# Design review: a minibinder against a sarcosine oxidase gamma subunit

The starting design was a 75-residue minibinder that laid a set of strands and loops against a sarcosine oxidase gamma subunit family protein from Alphaproteobacteria. All structures and binding outcomes described here came from a structure prediction model, and none was measured.

Target sequence: MANPLSPLQNNRKTGRSGCSGTAGVTLEEISDFTLLQYAAWGATLPQVGGLAAAAASCEKAPQPGQGMLGDTVSLLRVEPLKWWLIAAPGTTVPPTDLAPQEGVILDMQDGRRWLRISGDRAETLLNHFLPLNLRSSAFPVGAVASTAFHHVGVTLWRDPDHFNLLIPRSSAQSLWELLSESARQYGLVENQRPLASHLARRTNNETAYVP

Starting design: SRGWALFRVEVAGKTFDVYLPLGATEPFWTVVKDEEDNKYFVFRLLPDGRIQVFVFDADTEEIEEVEVTKAERLG

Structure prediction before any mutation:
Amino acid sequence: MANPLSPLQNNRKTGRSGCSGTAGVTLEEISDFTLLQYAAWGATLPQVGGLAAAAASCEKAPQPGQGMLGDTVSLLRVEPLKWWLIAAPGTTVPPTDLAPQEGVILDMQDGRRWLRISGDRAETLLNHFLPLNLRSSAFPVGAVASTAFHHVGVTLWRDPDHFNLLIPRSSAQSLWELLSESARQYGLVENQRPLASHLARRTNNETAYVP
Amino acid sequence: SRGWALFRVEVAGKTFDVYLPLGATEPFWTVVKDEEDNKYFVFRLLPDGRIQVFVFDADTEEIEEVEVTKAERLG
């Protein structure tokens, strides 16, 4: 558990609730990531997709409803004309030059917060809120959906160990509270907006310091 | 309530039954793969009640917004 911070941090949530043993849900926020939107005009979609794929070091841009997931960089097809490149904290993504007639690249990091949801009951938890068939046969690893959490548009994707959500910054606290309140019935471990100072101790062997 | 409805949508010479969220203010995209033609149909219910459709050709990697010829709420 991280050391408590000043009262200004009192709406950050961390800890265990609703269980004494193994939690059914782990809810974690990832901070300091990179999020870039590659948006094409209709005729330039293959060109922009190729540039996005090169930036993400993947062989080809993903098709609708899919993502290309890497260890540190993933490329998500979030809308018919848009991909989002998401890079883990500490990952440098080289800039891509894009002519205005080809499309637009926007830095979206400040407008979105990234939540990861895992555990044996993660799918059950998300089915309380999301109108998708989340069974692995219908929403496998690499599946991406732009969908609704109540009335808030979110981006959801599945990697081998987690469901991931990108949530508009303005709605992220409310959605965290909805998720955490519902998850307590299954046993919850949560870590909202971990302290940035401990992220600087991360190593190449994937051992991360978490206080 | 979650506020989803089932729609029957005729577009590009094909008919789809798709669930779309009602009253949403943010984009929601329902994706259906047409395996026969290797195309993805991507549906959105707009705030004004119209249904927007994109067709992505997985072979050519081209995309086109297409006009819906008929749409009917079924449930």
């Amino acid at each position: 558990m991280a050391n408590p911070l000043s009262p200004l941090q009192n709406n950050r949530k961390t800890g265990r609730s609703g269980c004494s043993g193994t939690a059914g849900v782990t809810l974690e926020e990832i901070s300091d990531f990179t999020l870039l939107q590659y948006a094409a005009w209709g005729a330039t979609l293959p060109q922009v997709g190729g540039l996005a794929a090169a930036a993400a070091s993947c062989e080809k841009a993903p098709q609708p409803g899919q993502g290309m997931l890497g260890d540190t960089v993933s490329l998500l097809r979030v809308e018919p004309l848009k991909w989002w490149l998401i890079a883990a904290p500490g990952t440098t993504v080289p800039p891509t030059d894009l002519a205005p007639q080809e499309g637009v690249i926007l830095d979206m990091q400040d407008g979105r917060r990234w939540l990861r949801i895992s555990g044996d009951r993660a799918e059950t938890l998300l089915n309380h809120f999301l109108p998708l068939n989340l069974r692995s046969s219908a929403f496998p690893v690499g599946a991406v959906a732009s969908t609704a959490f109540h009335h808030v548009g979110v981006t959801l994707w599945r990697d081998p160990d987690h469901f991931n959500l990108l949530i508009p910054r303005s709605s992220a606290q409310s959605l965290w509270e909805l998720l955490s309140e519902s998850a307590r019935q299954y046993g919850l471990v949560e870590n909202q907006r971990p302290l940035a100072s401990h992220l600087a101790r991360r190593t190449n062997n994937e051992t991360a310091y978490v206080p | 309530s979650r506020g989803w409805a089932l729609f029957r949508v005729e577009v590009a010479g094909k008919t789809f039954d798709v669930y779309l969220p009602l009253g949403a203010t943010e984009p929601f995209w329902t994706v259906v793969k047409d395996e026969e033609d290797n195309k993805y149909f991507v549906f959105r219910l707009l705030p004004d009640g119209r249904i927007q459709v994109f067709v992505f050709d997985a072979d050519t990697e081209e995309i086109e917004e297409v006009e819906v010829t008929k749409a009917e709420r079924l449930g």

On the binder's strands, Val31, Tyr40, Val42 and Phe56 gathered around target Pro64, and Tyr40 hydrogen-bonded to target Gln63 and Gln66. Binder Phe54 and Ile63 covered target Pro80, while binder Glu61 formed a salt bridge with target Lys60. From a binder loop, Glu26, Phe28 and Trp29 reached the target at Gly153, Thr147–Ala148 and Glu79–Pro80, respectively. Near the binder's N-terminus, Trp4 rested on target Pro131.

Each variant was made from the best design so far and compared with it. Swaps always refer to binder positions.

## The strand face and its surroundings

W29L+A58Y was predicted to bind far worse and was set aside. Binder Trp29 had lain against target Glu79 and Pro80, while Ala58, in another loop, only grazed target Gln63. The variant could not be placed on the target with confidence. Losing the broad indole ring or crowding position 58 could each have been responsible.

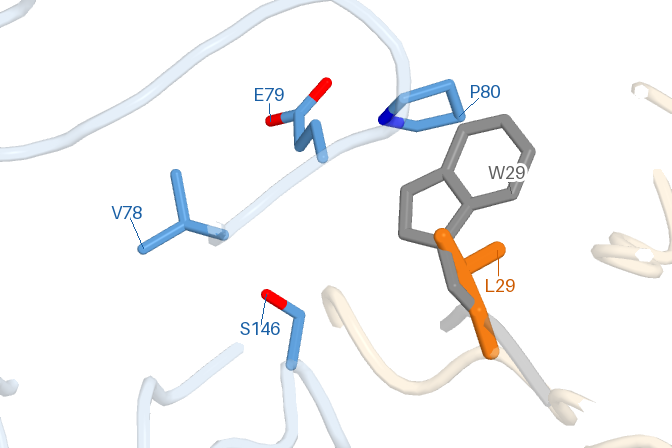
W29L, overlaid on the earlier design's pose near target Glu79 and Pro80, with the old side chain gray, the new one orange and target residues blue. These views use one predicted model apiece and draw its polar contacts as dashes; the text goes by what most predictions agree on, which may be fewer bonds.

F56E had a large positive predicted effect and was carried forward. On the fifth strand, Phe56 had touched target Leu45, Gln63, Pro64 and Arg77. Glutamate kept the Pro64 contact and formed a salt bridge with Arg77, which probably suited that charged side chain better than a neutral ring. Nearby, binder Phe54 reached target Leu81, binder Ile63 reached target Gly42, and the backbone of binder Ala58 hydrogen-bonded to target Gln63.

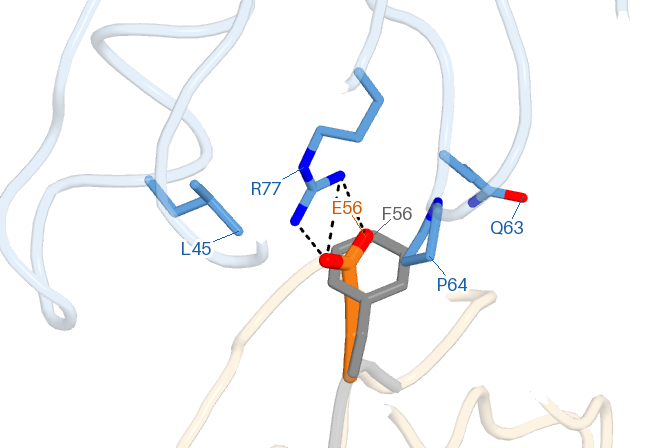
F56E among target Leu45, Gln63, Pro64 and Arg77.

E56D was predicted to weaken binding, so Glu56 stayed. Aspartate still touched target Pro64 and paired with Arg77, but binder Ile63 lost its contact with target Gly42. Being one methylene shorter, aspartate may have held the salt bridge only at some cost to the surrounding fit.

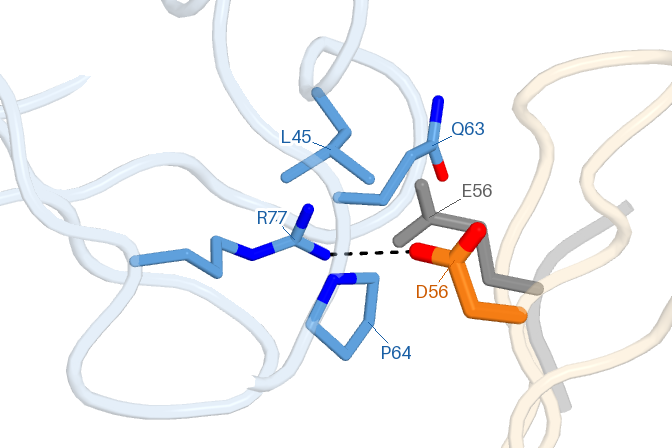
E56D with target Leu45, Gln63, Pro64 and Arg77.

W4Y left predicted binding about the same and was not kept. Tyrosine on the first strand leaned on target Pro131 as tryptophan had, and binder Phe28 added contacts with target Val152 and Gly153. Either aromatic face seemed adequate to cover the proline ring.

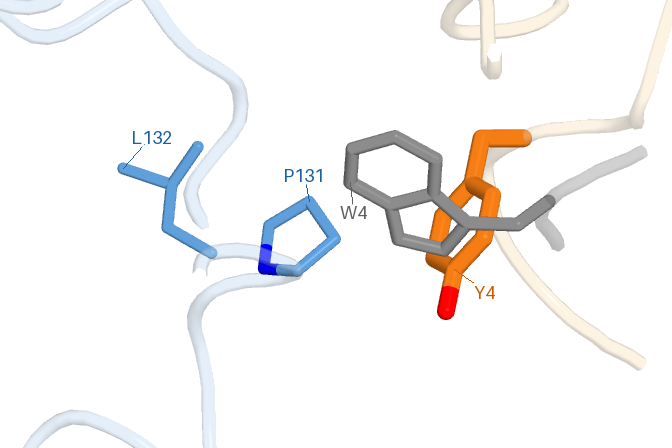
W4Y beside target Pro131 and Leu132.

The Y40H variant was expected to be a far weaker binder and was dropped. From the fourth strand, Tyr40 had hydrogen-bonded to target Gln63 and Gln66 while lying against Gln63 and Pro64. With histidine, no reliable arrangement of the complex emerged. Histidine can form hydrogen bonds, but it may have lacked the reach to do both jobs.

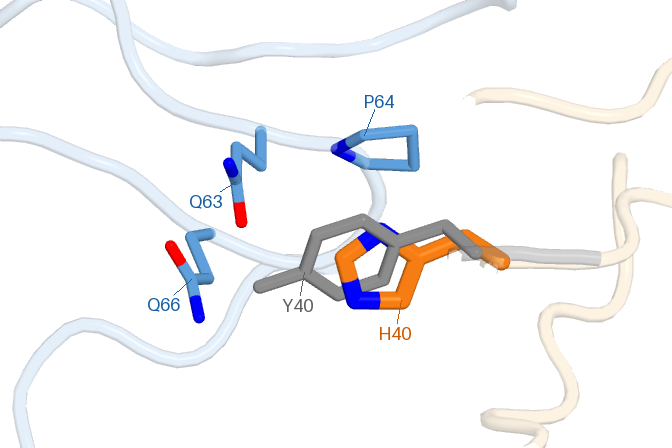
Y40H near target Gln63, Pro64 and Gln66.

E61G made no appreciable difference to predicted binding, and Glu61 remained. On the sixth strand, the glutamate had touched target Lys60 and formed a salt bridge with it, whereas glycine merely brushed target Leu45 and Pro46. That ion pair appeared dispensable, as is common when water competes for the charges.

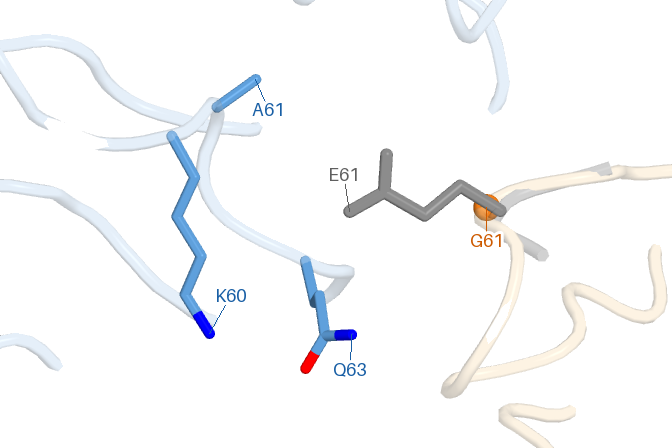
E61G near target Lys60, Ala61 and Gln63.

For E56Y, the predicted effect was strongly negative, and Glu56 was retained. Tyrosine contacted target Leu45, Gln63 and Pro64, much as the starting phenylalanine had, but gave up the salt bridge to Arg77. The neighboring contacts that had arrived with glutamate also vanished. Taken together, the variants here suggested a need for both negative charge and sufficient length.

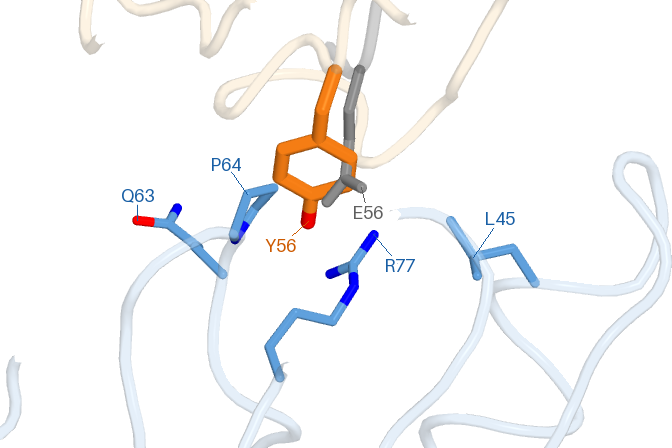
E56Y among target Leu45, Gln63, Pro64 and Arg77.

Y40Q was predicted to bind far worse, leaving Tyr40 in place. No dependable model of the complex showed what replaced the tyrosine's contacts with target Gln63, Pro64 and Gln66. Since neither glutamine nor histidine could stand in, hydrogen-bonding ability alone seemed insufficient without tyrosine's large ring and outlying hydroxyl.

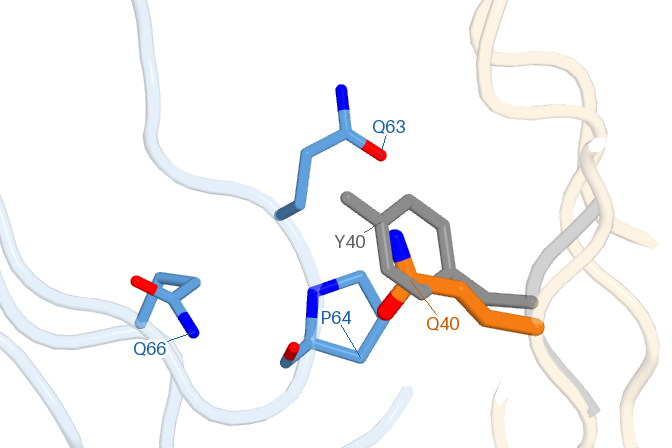
Y40Q beside target Gln63, Pro64 and Gln66.

## The loops near target His151 and the patch around target Pro80

E26K had an essentially neutral predicted effect and was not adopted. In the binder loop, Glu26 had rested against target Gly153, while lysine put a positive charge close to target Arg112. The flexible side chain may have let solvent screen the repulsion.

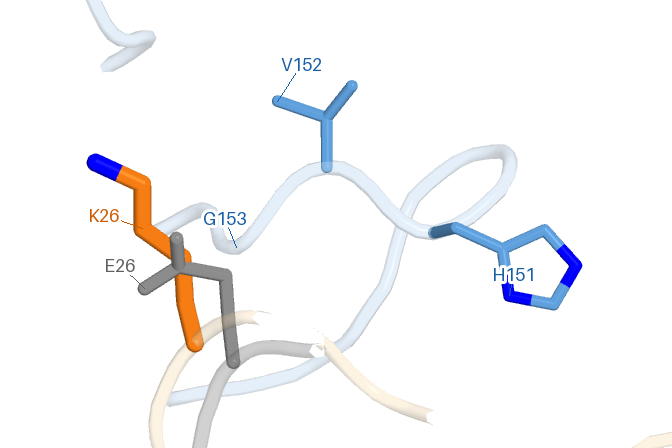
E26K with target His151, Val152 and Gly153.

G3D+V42S was predicted to strengthen binding, and both swaps entered the best design so far. Loop residue Gly3 had made no lasting contact, but aspartate lay against target His151 and hydrogen-bonded to it. On the fourth strand, serine largely gave up valine's packing with target Pro64 and Pro80. Binder Trp29 also gained a hydrogen bond to target Glu79. The new polar contacts offered a plausible explanation, although neither swap was tested alone.

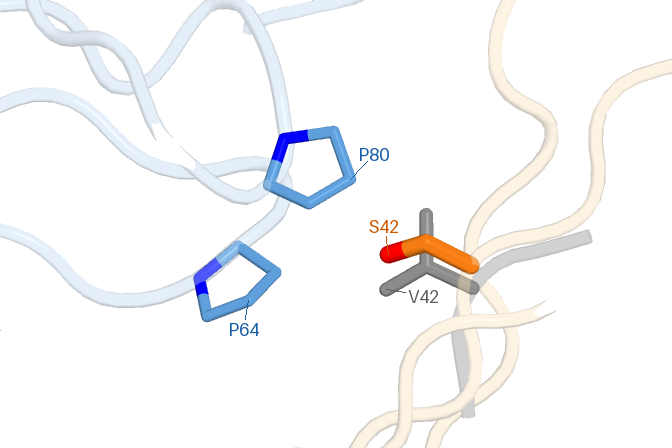
V42S near target Pro64 and Pro80.

With F54Y, predicted binding was about unchanged, so Phe54 stayed. Both rings reached from the fifth strand to target Pro80 and Leu81, and the added hydroxyl found no hydrogen-bond partner on the target. Binder Phe28 picked up a contact with target Ala148, to no evident benefit.

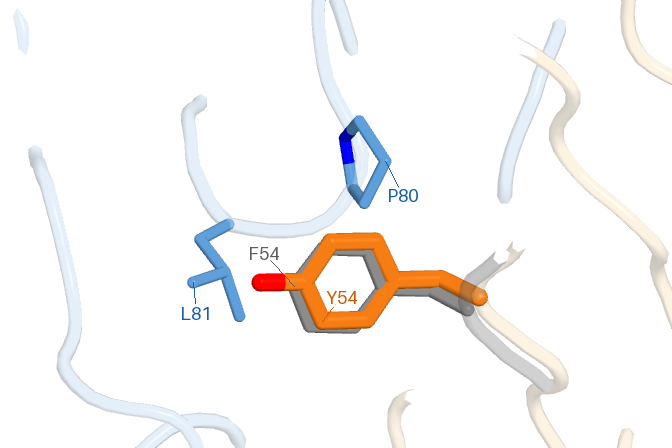
F54Y beside target Pro80 and Leu81.

The F28T variant was expected to be a stronger binder and became the best design so far. Phe28 had by then been touching target Ser146 and Thr147, and threonine extended this to Ala148. The backbone of binder Trp29 also formed a hydrogen bond with the backbone of target Ser146. The smaller, beta-branched side chain probably let the loop settle more closely along the target strand.

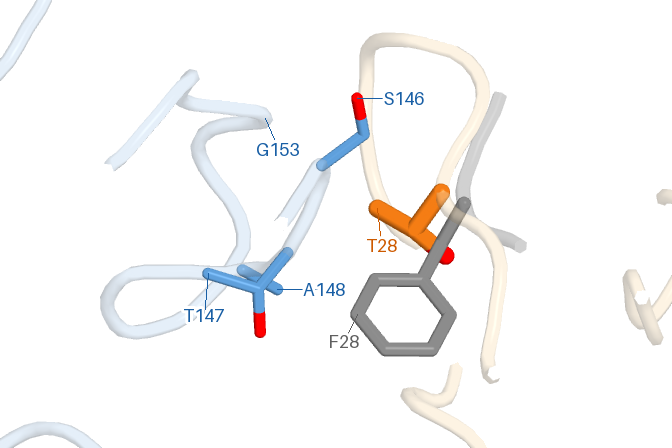
F28T with target Ser146, Thr147, Ala148 and Gly153.

L22Y was predicted to bind about as well and was not kept. The backbone of loop residue Leu22 had hydrogen-bonded to target His151, which Tyr22 scarcely touched. Binder Trp4 gained a contact with target Ala148, perhaps offsetting the loss.

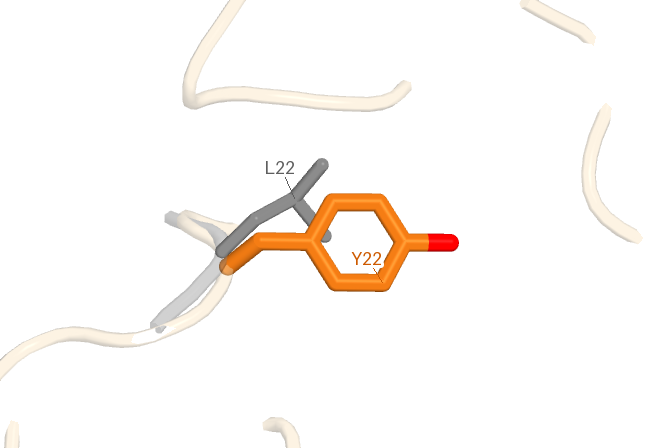
L22Y, with no target residue close enough to be drawn.

E26P+F54E produced no clear shift in predicted binding, and neither swap was retained. Glu26 now had a salt bridge with target Arg112; proline lost it but stayed against target Gly153 and Pro168. Glu54 kept phenylalanine's contact with target Pro80 and lost Leu81. Hydrogen bonds in the loop rearranged: binder Thr25 gained one to the target's Gly153 backbone and lost one to His151, while binder Trp29 bonded differently to target Ser146. Gains and losses may have balanced.

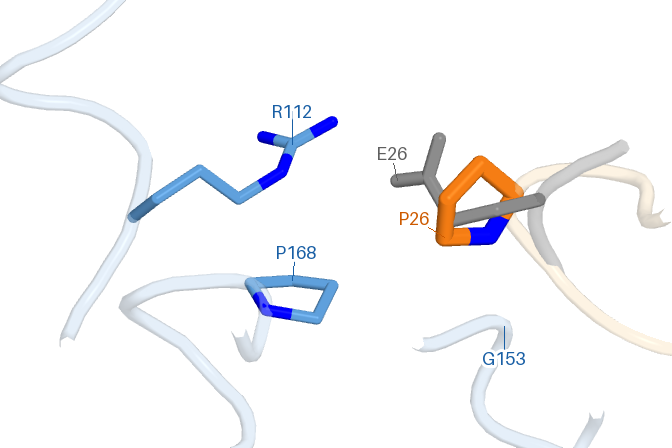
E26P near target Arg112, Gly153 and Pro168.

The predicted effect of L22E was negligible, and Leu22 remained. Like tyrosine, glutamate lost the backbone hydrogen bond to target His151 and only skimmed that residue. Similar outcomes for aliphatic, aromatic and acidic side chains suggested that this position contributed little.

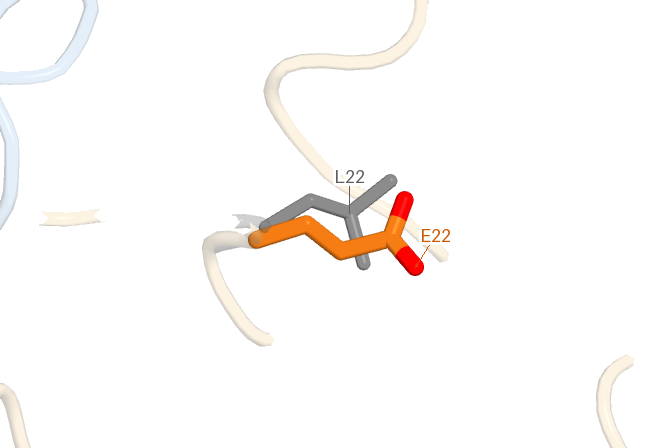
L22E, with no target residue near enough to show.

## The third strand and the residues flanking target Pro80

K33R left predicted binding where it was and was not adopted. Neither lysine nor arginine at this third-strand position made a persistent contact with the target, so exchanging one positive side chain for another probably changed little at the interface.

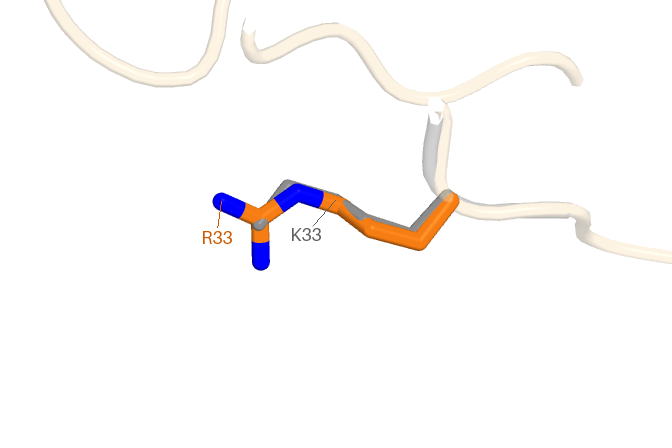
K33R, with no target residue within drawing range.

T25H+I63W was expected to bind comparably and was not carried forward. In the loop, His25 kept threonine's backbone pairing with target His151 but traded the side-chain hydrogen bond for packing. On the sixth strand, Trp63 kept isoleucine's contacts with target Gly42, Leu45 and Leu81, lost Pro80, and hydrogen-bonded to the Gly42 backbone. Binder Gly23 and Glu26 gained hydrogen bonds, while Glu26 lost its salt bridge with target Arg112. The added bulk seemed mainly to redistribute contacts.

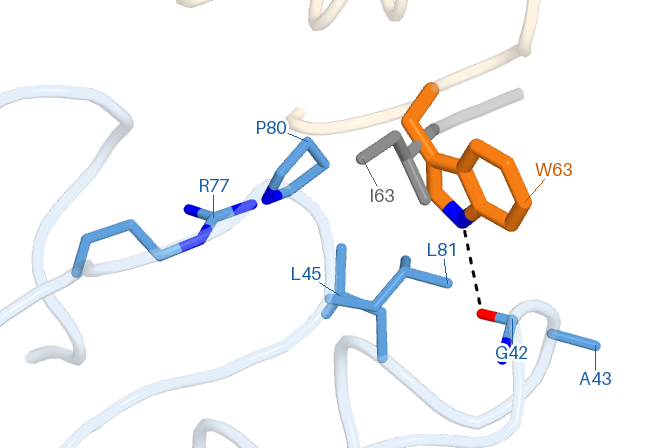
I63W among target Gly42, Leu45, Pro80 and Leu81.

W29Y was predicted neither to strengthen nor to weaken binding appreciably, so Trp29 stayed. Tyrosine lost the hydrogen bond to target Glu79 but preserved the packing against Glu79 and Pro80 and the backbone pairing with target Ser146. Binder Trp4 also reached target Ala148. A smaller aromatic ring appeared sufficient in this loop.

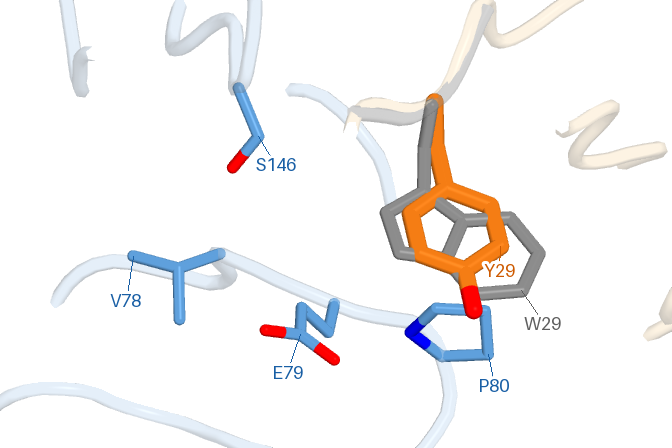
W29Y with target Val78, Glu79, Pro80 and Ser146.

## The interface as a whole

The best design overall carried G3D+F28T+V42S+F56E. It was predicted to bind far better than the starting design, and its interface was modelled with confidence.

Final design: SRDWALFRVEVAGKTFDVYLPLGATEPTWTVVKDEEDNKYFSFRLLPDGRIQVFVEDADTEEIEEVEVTKAERLG

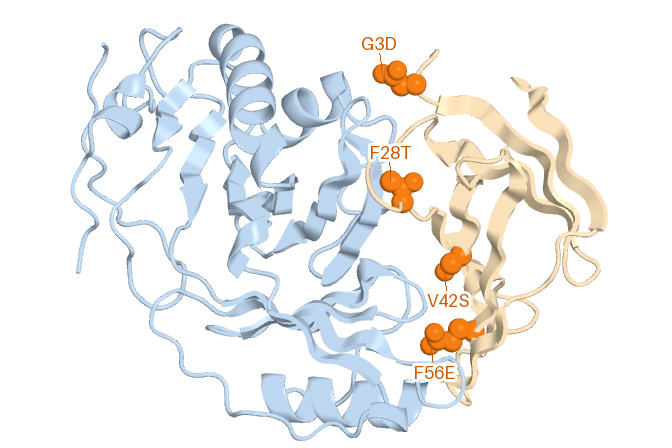
The final complex, with the target pale blue, the binder pale orange and side chains that differ from the start as orange spheres.

The predictions most clearly favored tyrosine at binder position 40, covering target Pro64 and hydrogen-bonding to Gln63 and Gln66, and glutamate at binder position 56, paired with target Arg77. In the loop, they favored the compact Thr28 over phenylalanine along target Ser146–Ala148, followed by tryptophan or tyrosine against target Glu79 and Pro80. Binder Asp3, facing target His151, and Ser42 were favored as a pair.

Binder positions 4, 22, 26, 33, 54 and 61 tolerated the swaps tried, as did 25 and 63 together. Salt bridges to target Lys60 and Arg112 seemed optional, unlike the one to Arg77. The predictions argued against histidine or glutamine at binder position 40, against an aromatic ring or the shorter aspartate at 56, and against combining Leu29 with Tyr58.